A surface that mixes oily and charged side chains sets a binder two tasks at once: it must cover the hydrophobic groups while leaving the polar ones with suitable partners. This site, on a dinitrogenase iron-molybdenum cofactor biosynthesis protein from Clostridium carboxidivorans, posed that problem for a nanobody. All structures and binding effects here were predicted from modelled interfaces, and none was measured.

Target: MLLAYSKYILYIKECLNIEFFMKLQFEFGGEFMNYKVAFVSNDGKNVNENFETSRKLFIFEIKENIAEYLETRESDLCFEERGHNEKHMKTLLNLISDCKAIFVKNIGYMALVFLKFNGIKAFETDYSISDVIEGILSSSFEI

Starting nanobody: DVQLQASGGGSVQAGGSLRLSCVASQNISDFVFMGWYRQVPGSQRERVALISKRRINYAGSVEGRFTISRDNAKNSIYLQMNNLKPEDSAVYYCRAFYGGAYWGQGTQVTVSS

Computed backbone of the complex, before any changes:
């Protein structure tokens, strides 16, 4: 109990968005199994790209109350232009089909429905990957 | 690019102690994690200890004997290795993730019986 209160107070004191981190608690709370999460990012530091136009996805495995970087997956896009077509959406889905969740700056309604139908939770944020991971870990193993 | 420089390896008798150091080329406060991995010839690198902003993780084989610590002011992490065993002999690597994954150069730890 004291440890859980301390962690919660620390997140509030760091001026983090309490609603976002409560969503993390709801989704990841009580999870015991290893699972993968994806971050859509152009710099590998912040969640800062939209789902539909993503080029790089940084994949982490959550296990044993720790996050471990696995790999960076790249969209096979030979063009400067990306769109919301079904073929592109299926390509992105295949890149994250083994992930429980994906973190993006923005995601459109059609893409959101597409991911939900395939069992993948999408979270919109512009936090750093470090802060999101800390929120996931605090949610999954909170006492 | 993040550069990591590991040091502190050496030879020691079983039951002895060593302290490894890893210095990053930049501020480490926002790193997703830093940590130590080790590798014996013919095997993949295995996790020894990881440290993030608020959490520490150890491999079961080293828990209670090894201690990871972090000094943000010195851009460094450390691995205090106590009660060393011959099976701890390996090349030890520092790792970090920030904008990408980075490895330091290995430092050899040799524990003789």
């Amino acid at each position: 109990m004291l440890l859980a209160y301390s962690k919660y107070i620390l997140y509030i004191k760091e001026c983090l968005n309490i609603e976002f981190f409560m969503k993390l608690q709801f989704e990841f709370g009580g999870e015991f199994m290893n699972y993968k999460v994806a971050f859509v990012s152009n710099d590998g530091k912040n969640v800062n790209e939209n789902f539909e136009t993503s080029r790089k996805l940084f994949i982490f495995e959550i296990k044993e109350n720790i996050a471990e970087y696995l790999e960076t997956r790249e969209s096979d896009l030979c063009f400067e232009e990306r769109g919301h077509n079904e073929k592109h959406m299926k390509t992105l889905l295949n890149l994250i089909s083994d992930c429980k969740a994906i973190f993006v700056k923005n995601i459109g309604y059609m893409a959101l429905v597409f991911l939900k139908f395939n069992g993948i939770k999408a979270f919109e944020t512009d936090y750093s990957i470090s802060d999101v991971i800390e929120g996931i870990l605090s949610s999954s193993f909170e006492i | 690019d993040v550069q990591l420089q590991a040091s502190g390896g050496g030879s020691v008798q079983a039951g002895g102690s060593l302290r490894l150091s890893c210095v990053a080329s930049q501020n480490i406060s926002d790193f997703v994690f830093m940590g130590w991995y080790r590798q014996v010839p013919g095997s993949q690198r295995e996790r020894v200890a990881l440290i993030s902003k608020r959490r520490i993780n150890y491999a079961g084989s080293v828990e209670g004997r090894f201690t990871i610590s972090r000094d943000n002011a010195k851009n460094s992490i450390y691995l205090q290795m106590n009660n060393l065993k011959p099976e701890d002999s390996a090349v030890y690597y520092c790792r970090a993730f920030y904008g990408g994954a980075y490895w330091g150069q290995g430092t050899q730890v040799t524990v003789s019986s």

Numbering runs sequentially along each chain, with no antibody scheme. Mutated residues always belong to the nanobody, and the partners they touch to the target. Each variant was built on the current lead, initially the starting nanobody.

## Variant 1

This variant had glycine in place of Ser52, glutamine in place of Arg54, tyrosine in place of Arg55 and arginine in place of Phe97. In CDR2, the first two residues only grazed the target, while Arg55 formed a salt bridge with Glu134 and a hydrogen bond with Ser138. In CDR3, Phe97 nestled against target Phe58, Phe60 and Tyr69.

On this prediction, the mutations would make binding much weaker. No reliable pose emerged. Burying a charge among those rings may have been costly.

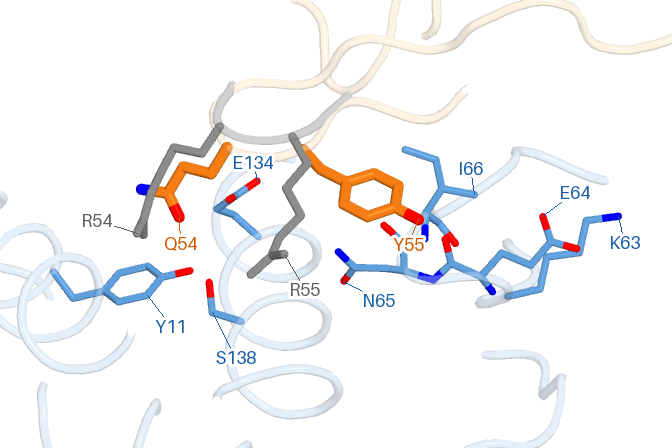
Tyr55 and Gln54 (orange) and the old side chains (gray) are shown on the earlier pose near target Glu134 and Ser138 (blue). The close-ups each come from a single predicted structure, whose polar contacts are dashed; only those that persist from model to model count as bonds in the text.

## Variant 2

Next came leucine in place of Val32, histidine in place of Arg54, tryptophan in place of Phe97 and arginine in place of Tyr98. Val32, in CDR1, touched target Phe60 and Ser130, and Tyr98 lay against Lys45.

The model expected binding to fall sharply and could not place the nanobody confidently. Tryptophan might have crowded the aromatic patch, or arginine repelled Lys45.

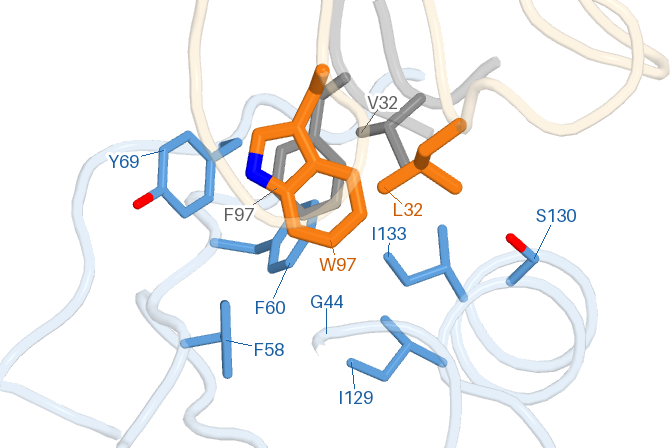
Trp97 and Leu32 are shown with target Phe58, Phe60, Tyr69 and Ser130.

## Variant 3

Here CDR1 received asparagine in place of Asp30, isoleucine in place of Val32 and tryptophan in place of Phe33. Asp30 brushed target Ser130, Val32 met Phe60 and Ser130, and Phe33 rested on Tyr69.

Predicted binding was worse than the current lead's. Ile32 traded Phe60 for Ile129, and Trp33 merely skimmed Ala67, so lost aromatic packing was a plausible cause.

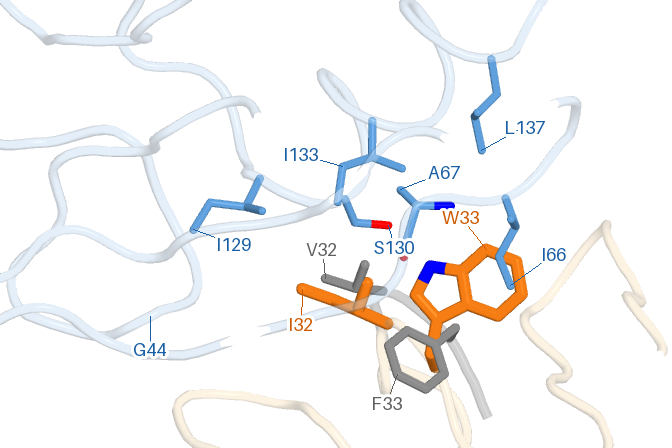
Ile32 and Trp33 appear beside target Ala67, Ile129 and Ser130.

## Variant 4

The mutations were leucine in place of Val32, asparagine in place of Ser52, leucine in place of Arg55 and methionine in place of Arg95. Val32 and Arg55 were well engaged, whereas Ser52 and Arg95 only grazed target Glu134 and Tyr69, respectively.

Modelled binding was greatly weakened, with no dependable pose. Leucine could reproduce neither of Arg55's polar bonds, which may have contributed.

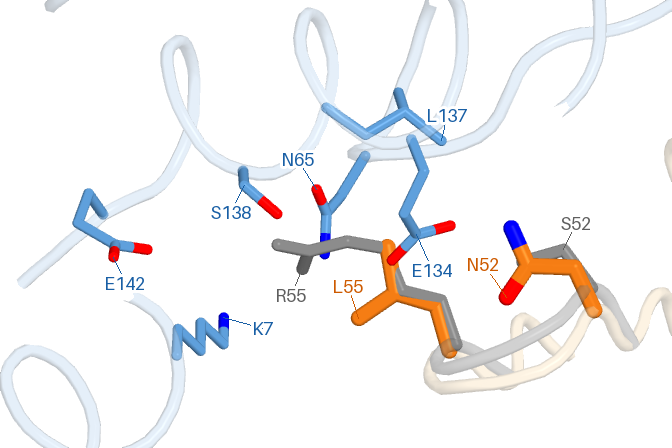
Leu55 and Asn52 are laid onto the earlier pose near target Glu134, Leu137 and Ser138.

## Variant 5

This one carried tyrosine in place of Phe31, alanine in place of Asn57 and glycine in place of Phe97. Phe31 brushed target Ser130, Asn57 leaned on Ile66, and Phe97 met the three rings.

The variant was predicted to lose much of its affinity, and its position was uncertain. Glycine presumably left the aromatic patch uncovered.

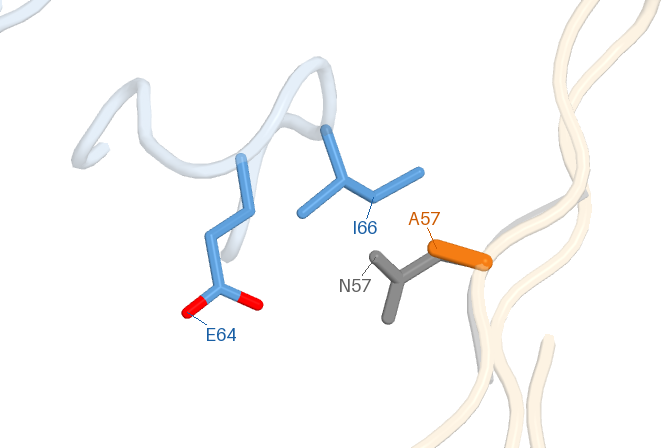
Ala57 is laid onto the earlier pose beside target Glu64 and Ile66.

## Variant 6

Then came leucine in place of Ile28, glutamate in place of Lys53, arginine in place of Gly99 and serine in place of Ala101. Ile28 had no steady partner, and Lys53 skimmed target Asp131 and Glu134. Gly99 hydrogen-bonded to Gly44, backbone to backbone, and Ala101 touched Tyr69.

The prediction placed this far below the current lead, without a trustworthy pose. Glu53 may have faced repulsion, and Arg99 may have lacked room.

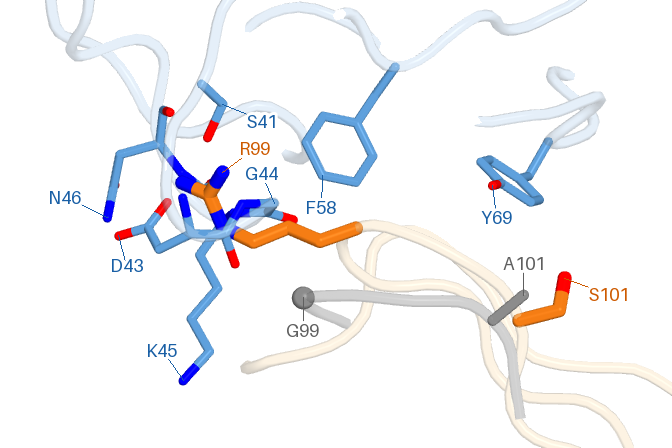
Arg99 and Ser101 are laid onto the earlier pose near target Gly44, Lys45 and Tyr69.

## Variant 7

This variant had glutamate in place of Asp30, histidine in place of Val32, serine in place of Tyr98 and threonine in place of Gly100. Asp30 and Gly100 were peripheral, Val32 touched target Phe60 and Ser130, and Tyr98 covered Lys45.

On this prediction, binding would be weaker. His32 gained a hydrogen bond to Ser130, as did the nanobody's Arg95 to the Tyr69 backbone. These apparently failed to repay the packing lost on Phe60 and Lys45.

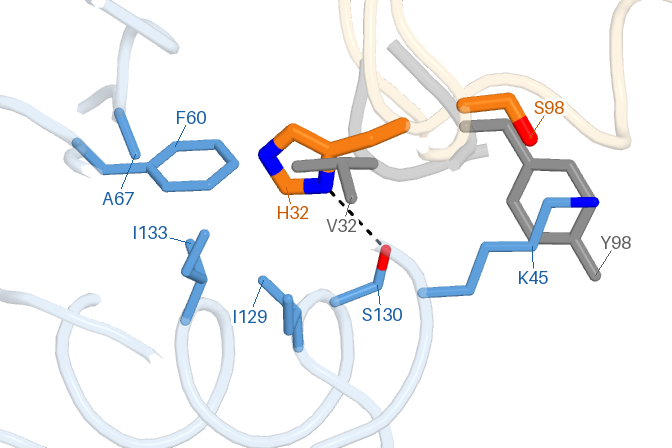
His32 and Ser98 are shown with target Lys45, Phe60 and Ser130.

## Variant 8

The pair here was leucine in place of Arg55, which bonded to target Glu134 and Ser138, and glutamine in place of Tyr98, which lay on Lys45.

The model expected binding to drop steeply and found no convincing pose. Losing polar bonds in CDR2 and a ring in CDR3 together may have been too much.

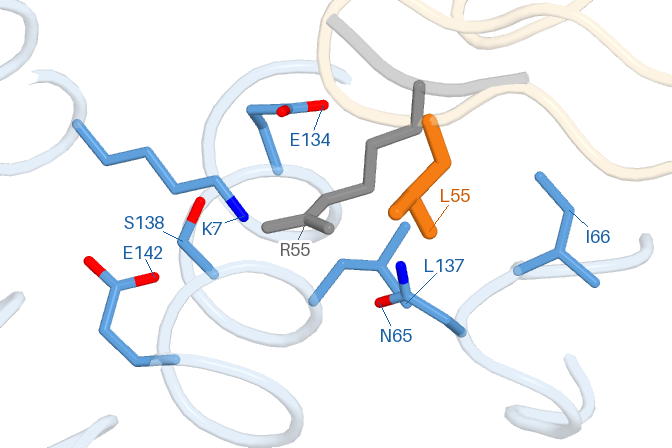
Leu55 is laid onto the earlier pose among target Glu134, Leu137 and Ser138.

## Variant 9

CDR2 received aspartate in place of Lys53 and lysine in place of Arg55. The former lay loosely near target Asp131 and Glu134, and the latter paired with Glu134.

Predicted binding was far worse than the current lead's, with no settled pose. Asp53 probably put acid beside acid, and lysine, though still positive, lacks arginine's reach and multiple hydrogen-bonding nitrogens.

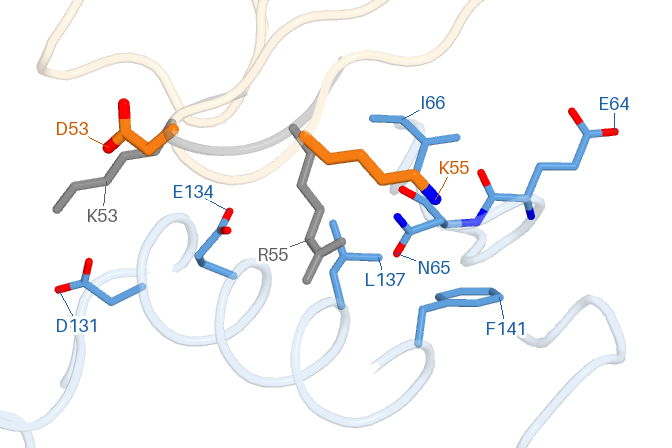
Lys55 and Asp53 are laid onto the earlier pose near target Asp131 and Glu134.

## Variant 10

Next were lysine in place of Arg54, which grazed target Tyr11, Glu134 and Ser138, and tyrosine in place of Phe97, which sat against the three rings.

Modelled binding improved, and this became the current lead. Tyr97 kept all three aromatic contacts and added a hydrogen bond to the Gly44 backbone, while Lys54 just brushed Glu134. The hydroxyl seemed the likelier contributor, although it was not tested alone.

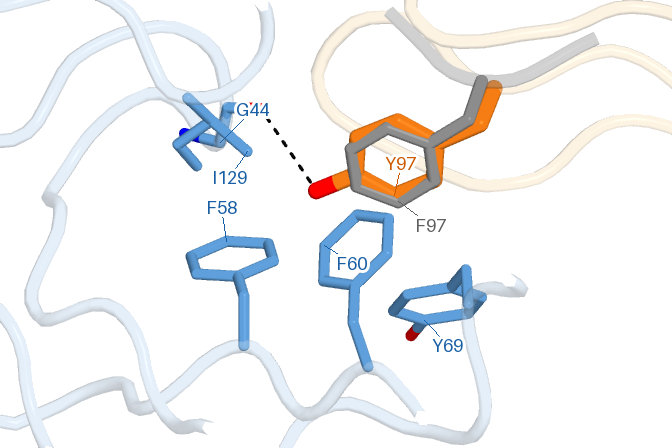
Tyr97 is shown with target Gly44, Phe58, Phe60 and Tyr69.

## Variant 11

This variant carried alanine in place of Ser52, histidine in place of Asn57, leucine in place of Tyr98 and leucine in place of Ala101. Ser52 had no steady partner, and the others touched target Ile66, Lys45 and Tyr69, respectively.

It was predicted to lose affinity heavily. With three contacts altered and no reliable pose, the cause remained unclear.

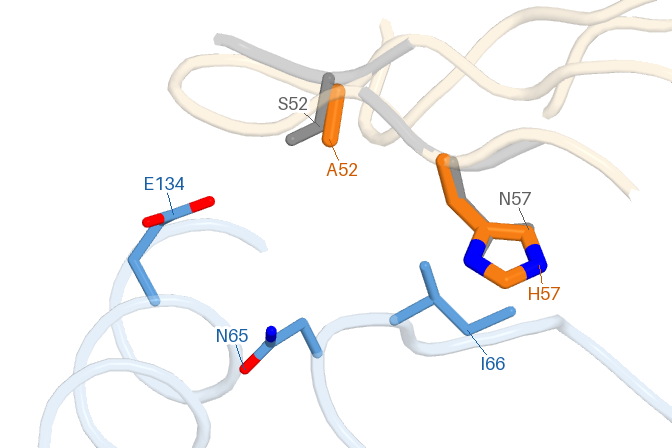
His57 and Ala52 appear near target Asn65, Ile66 and Glu134.

## Variant 12

The mutations were serine in place of Asp30, isoleucine in place of Val32 and phenylalanine in place of Tyr97. Asp30 was free, Val32 met target Phe60 and Ser130, and Tyr97 joined the aromatic patch to Gly44.

The prediction put this below the current lead. Phe97 kept the packing but lost the hydrogen bond, and Ile32 touched only Ile129. Either change could have been responsible.

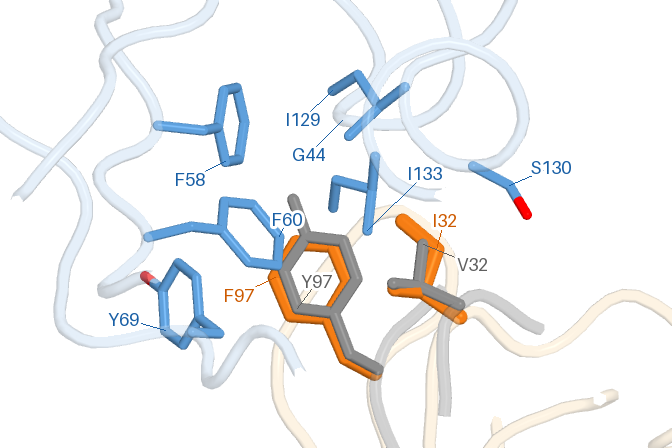
Phe97 and Ile32 are shown with target Gly44, Phe60 and Ile129.

## Variant 13

Then came isoleucine in place of Phe33, tryptophan in place of Arg55 and aspartate in place of Gly99. Phe33 rested on target Glu68 and Tyr69, Arg55 engaged Glu134, Leu137 and Ser138, and Gly99 skirted the loop around Asp43.

On this prediction, binding would be far weaker, and no pose was dependable. Possible reasons included the lost ring, tryptophan's bulk and repulsion from Asp43.

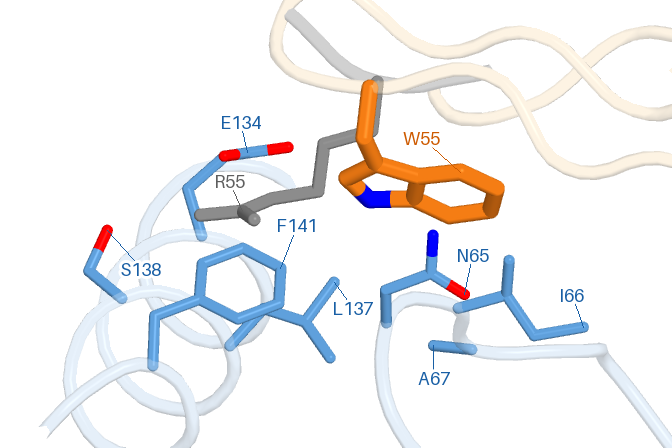
Trp55 is laid onto the earlier pose beside target Glu134, Leu137 and Ser138.

## Variant 14

This one had aspartate in place of Val32, arginine in place of Lys54 and phenylalanine in place of Tyr97. Val32 touched target Phe60 and Ser130, Lys54 grazed Glu134, and Tyr97 bonded to Gly44.

The model expected binding to fall. Asp32 hydrogen-bonded to Ser130 but left Phe60, Arg54 leaned on Glu134, and the Gly44 bond vanished. The nanobody's Phe33 also shifted to Phe60 and Ile133. Once more, a polar residue at 32 seemed a poor exchange for packing.

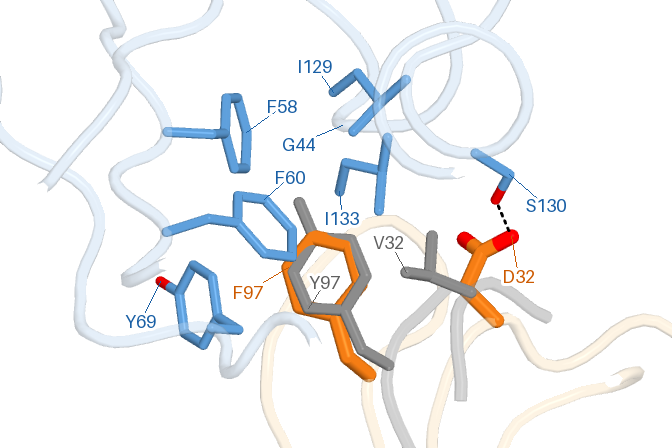
Phe97 and Asp32 are shown with target Gly44, Phe60 and Ser130.

## Variant 15

The pair here was phenylalanine in place of Leu50, which sat on target Ile66, and leucine in place of Arg95, which skimmed Glu68 and Tyr69.

Predicted binding was much worse than the current lead's, with the pose unresolved. A rigid ring may not have fitted against Ile66.

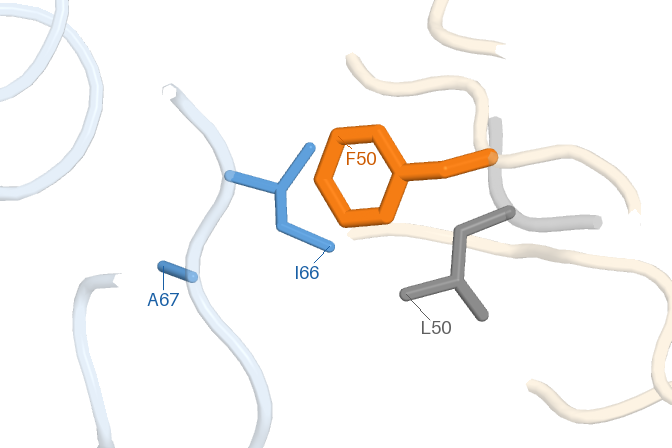
Phe50 appears beside target Ile66 and Ala67.

## Variant 16

Next came tyrosine in place of Phe33, tyrosine in place of Arg55 and proline in place of Ala101. Phe33 touched target Glu68 and Tyr69, Arg55 engaged Glu134, Leu137 and Ser138, and Ala101 met Tyr69.

Modelled binding improved, making this the current lead. Tyr33 added packing on Ala67 and a hydrogen bond to the Tyr69 backbone, while Pro101 stayed on Tyr69. Tyr55 gave up the salt bridge but held Leu137 and Ser138, and the nanobody's Ile56 backbone bonded to Asn65. Together, the gains apparently outweighed the lost charge pair.

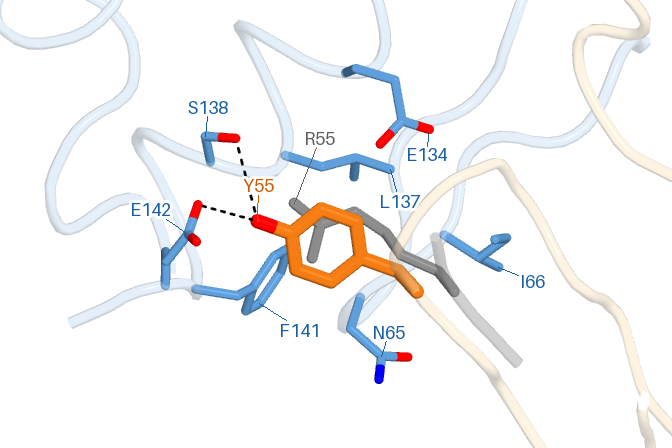
Tyr55 is shown with target Asn65, Glu134, Leu137 and Ser138.

## Variant 17

This variant carried leucine in place of Val32, arginine in place of Tyr55, glycine in place of Arg95 and aspartate in place of Tyr98. Val32 now touched target Ser130 and Ile133, Tyr55 held Leu137 and Ser138, Arg95 grazed Tyr69, and Tyr98 covered Lys45.

It was predicted to gain affinity and became the current lead. Leu32 reached Phe60 as well, Arg55 recovered the Glu134 salt bridge, Asp98 formed another with Lys45, and Gly95 had no steady partner. These gains seemingly outweighed losing the Ser138 and Asn65 bonds and some Tyr33 packing. Leu32 had appeared in two poorly rated variants, a reminder that a combination's result need not apply to each member.

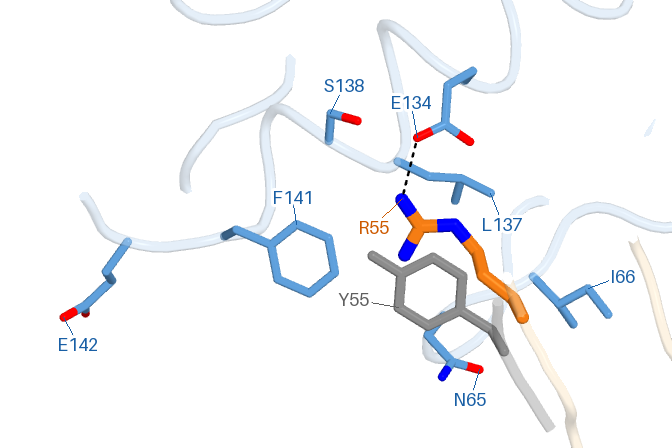
Arg55, replacing tyrosine, is shown with target Glu134, Leu137 and Ser138.

## Variant 18

The mutations were glutamate in place of Arg55, glutamate in place of Asp98 and valine in place of Gly99. Arg55 and Asp98 paired with target Glu134 and Lys45, respectively, and Gly99 lightly touched the Gly44 loop.

The prediction placed this far below the current lead. Both salt bridges disappeared, although Val99 settled against Lys45. Glu55 was probably repelled by Glu134, and Glu98 missed Lys45 despite keeping the negative charge.

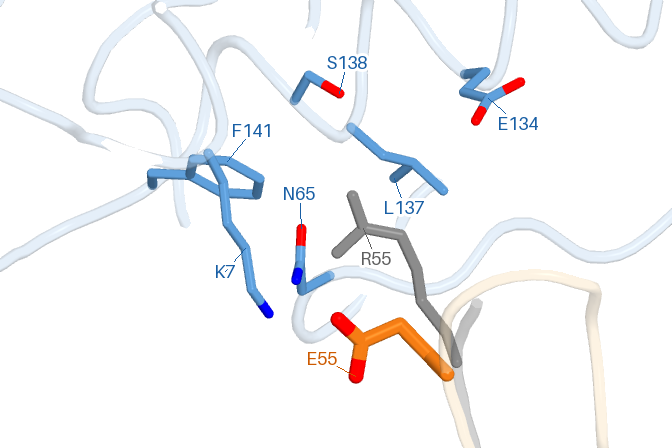
Glu55 is shown with target Asn65, Glu134 and Leu137.

## The resulting design

Variant 17 was the best overall, with a confidently modelled interface and predicted binding far better than the starting nanobody's. It carried Leu32, Tyr33, Lys54, Gly95, Tyr97, Asp98 and Pro101, with the original Arg55 restored.

Final nanobody: DVQLQASGGGSVQAGGSLRLSCVASQNISDFLYMGWYRQVPGSQRERVALISKKRINYAGSVEGRFTISRDNAKNSIYLQMNNLKPEDSAVYYCGAYDGGPYWGQGTQVTVSS

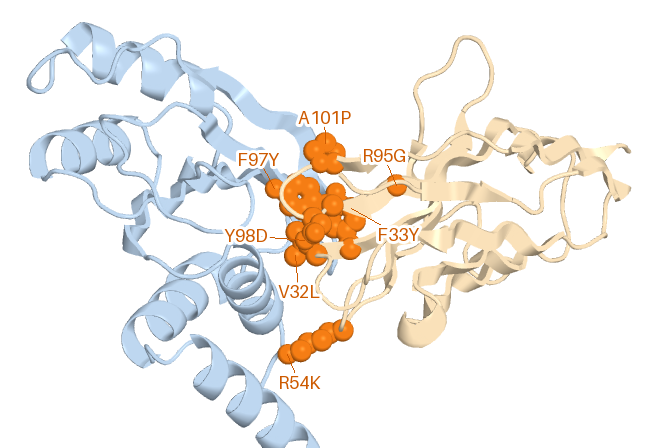
The final complex shows the target in pale blue, the nanobody in pale orange and the changed side chains as orange spheres.

The predictions favored covering the target's hydrophobic patch with nanobody Leu32 on Phe60 and Ile133, and with Tyr97 and Pro101 on Tyr69. Tyrosines at 33 and 97 combined packing with hydrogen bonds to the target backbone. Around that core, they favored complementary charges: Arg55 for target Glu134, with tyrosine a workable alternative, and Asp98 for Lys45. Nanobody Leu50 and Asn57 covered Ile66, while framework Tyr37 and Arg47 engaged Glu68.

Since mutations always came in groups, the warnings are inferences. The predictions disfavored acids at 53 or 55, polar residues or isoleucine at 32, tryptophan at 33, 55 or 97, removing the ring at 97, and adding bulk at 50 or 99.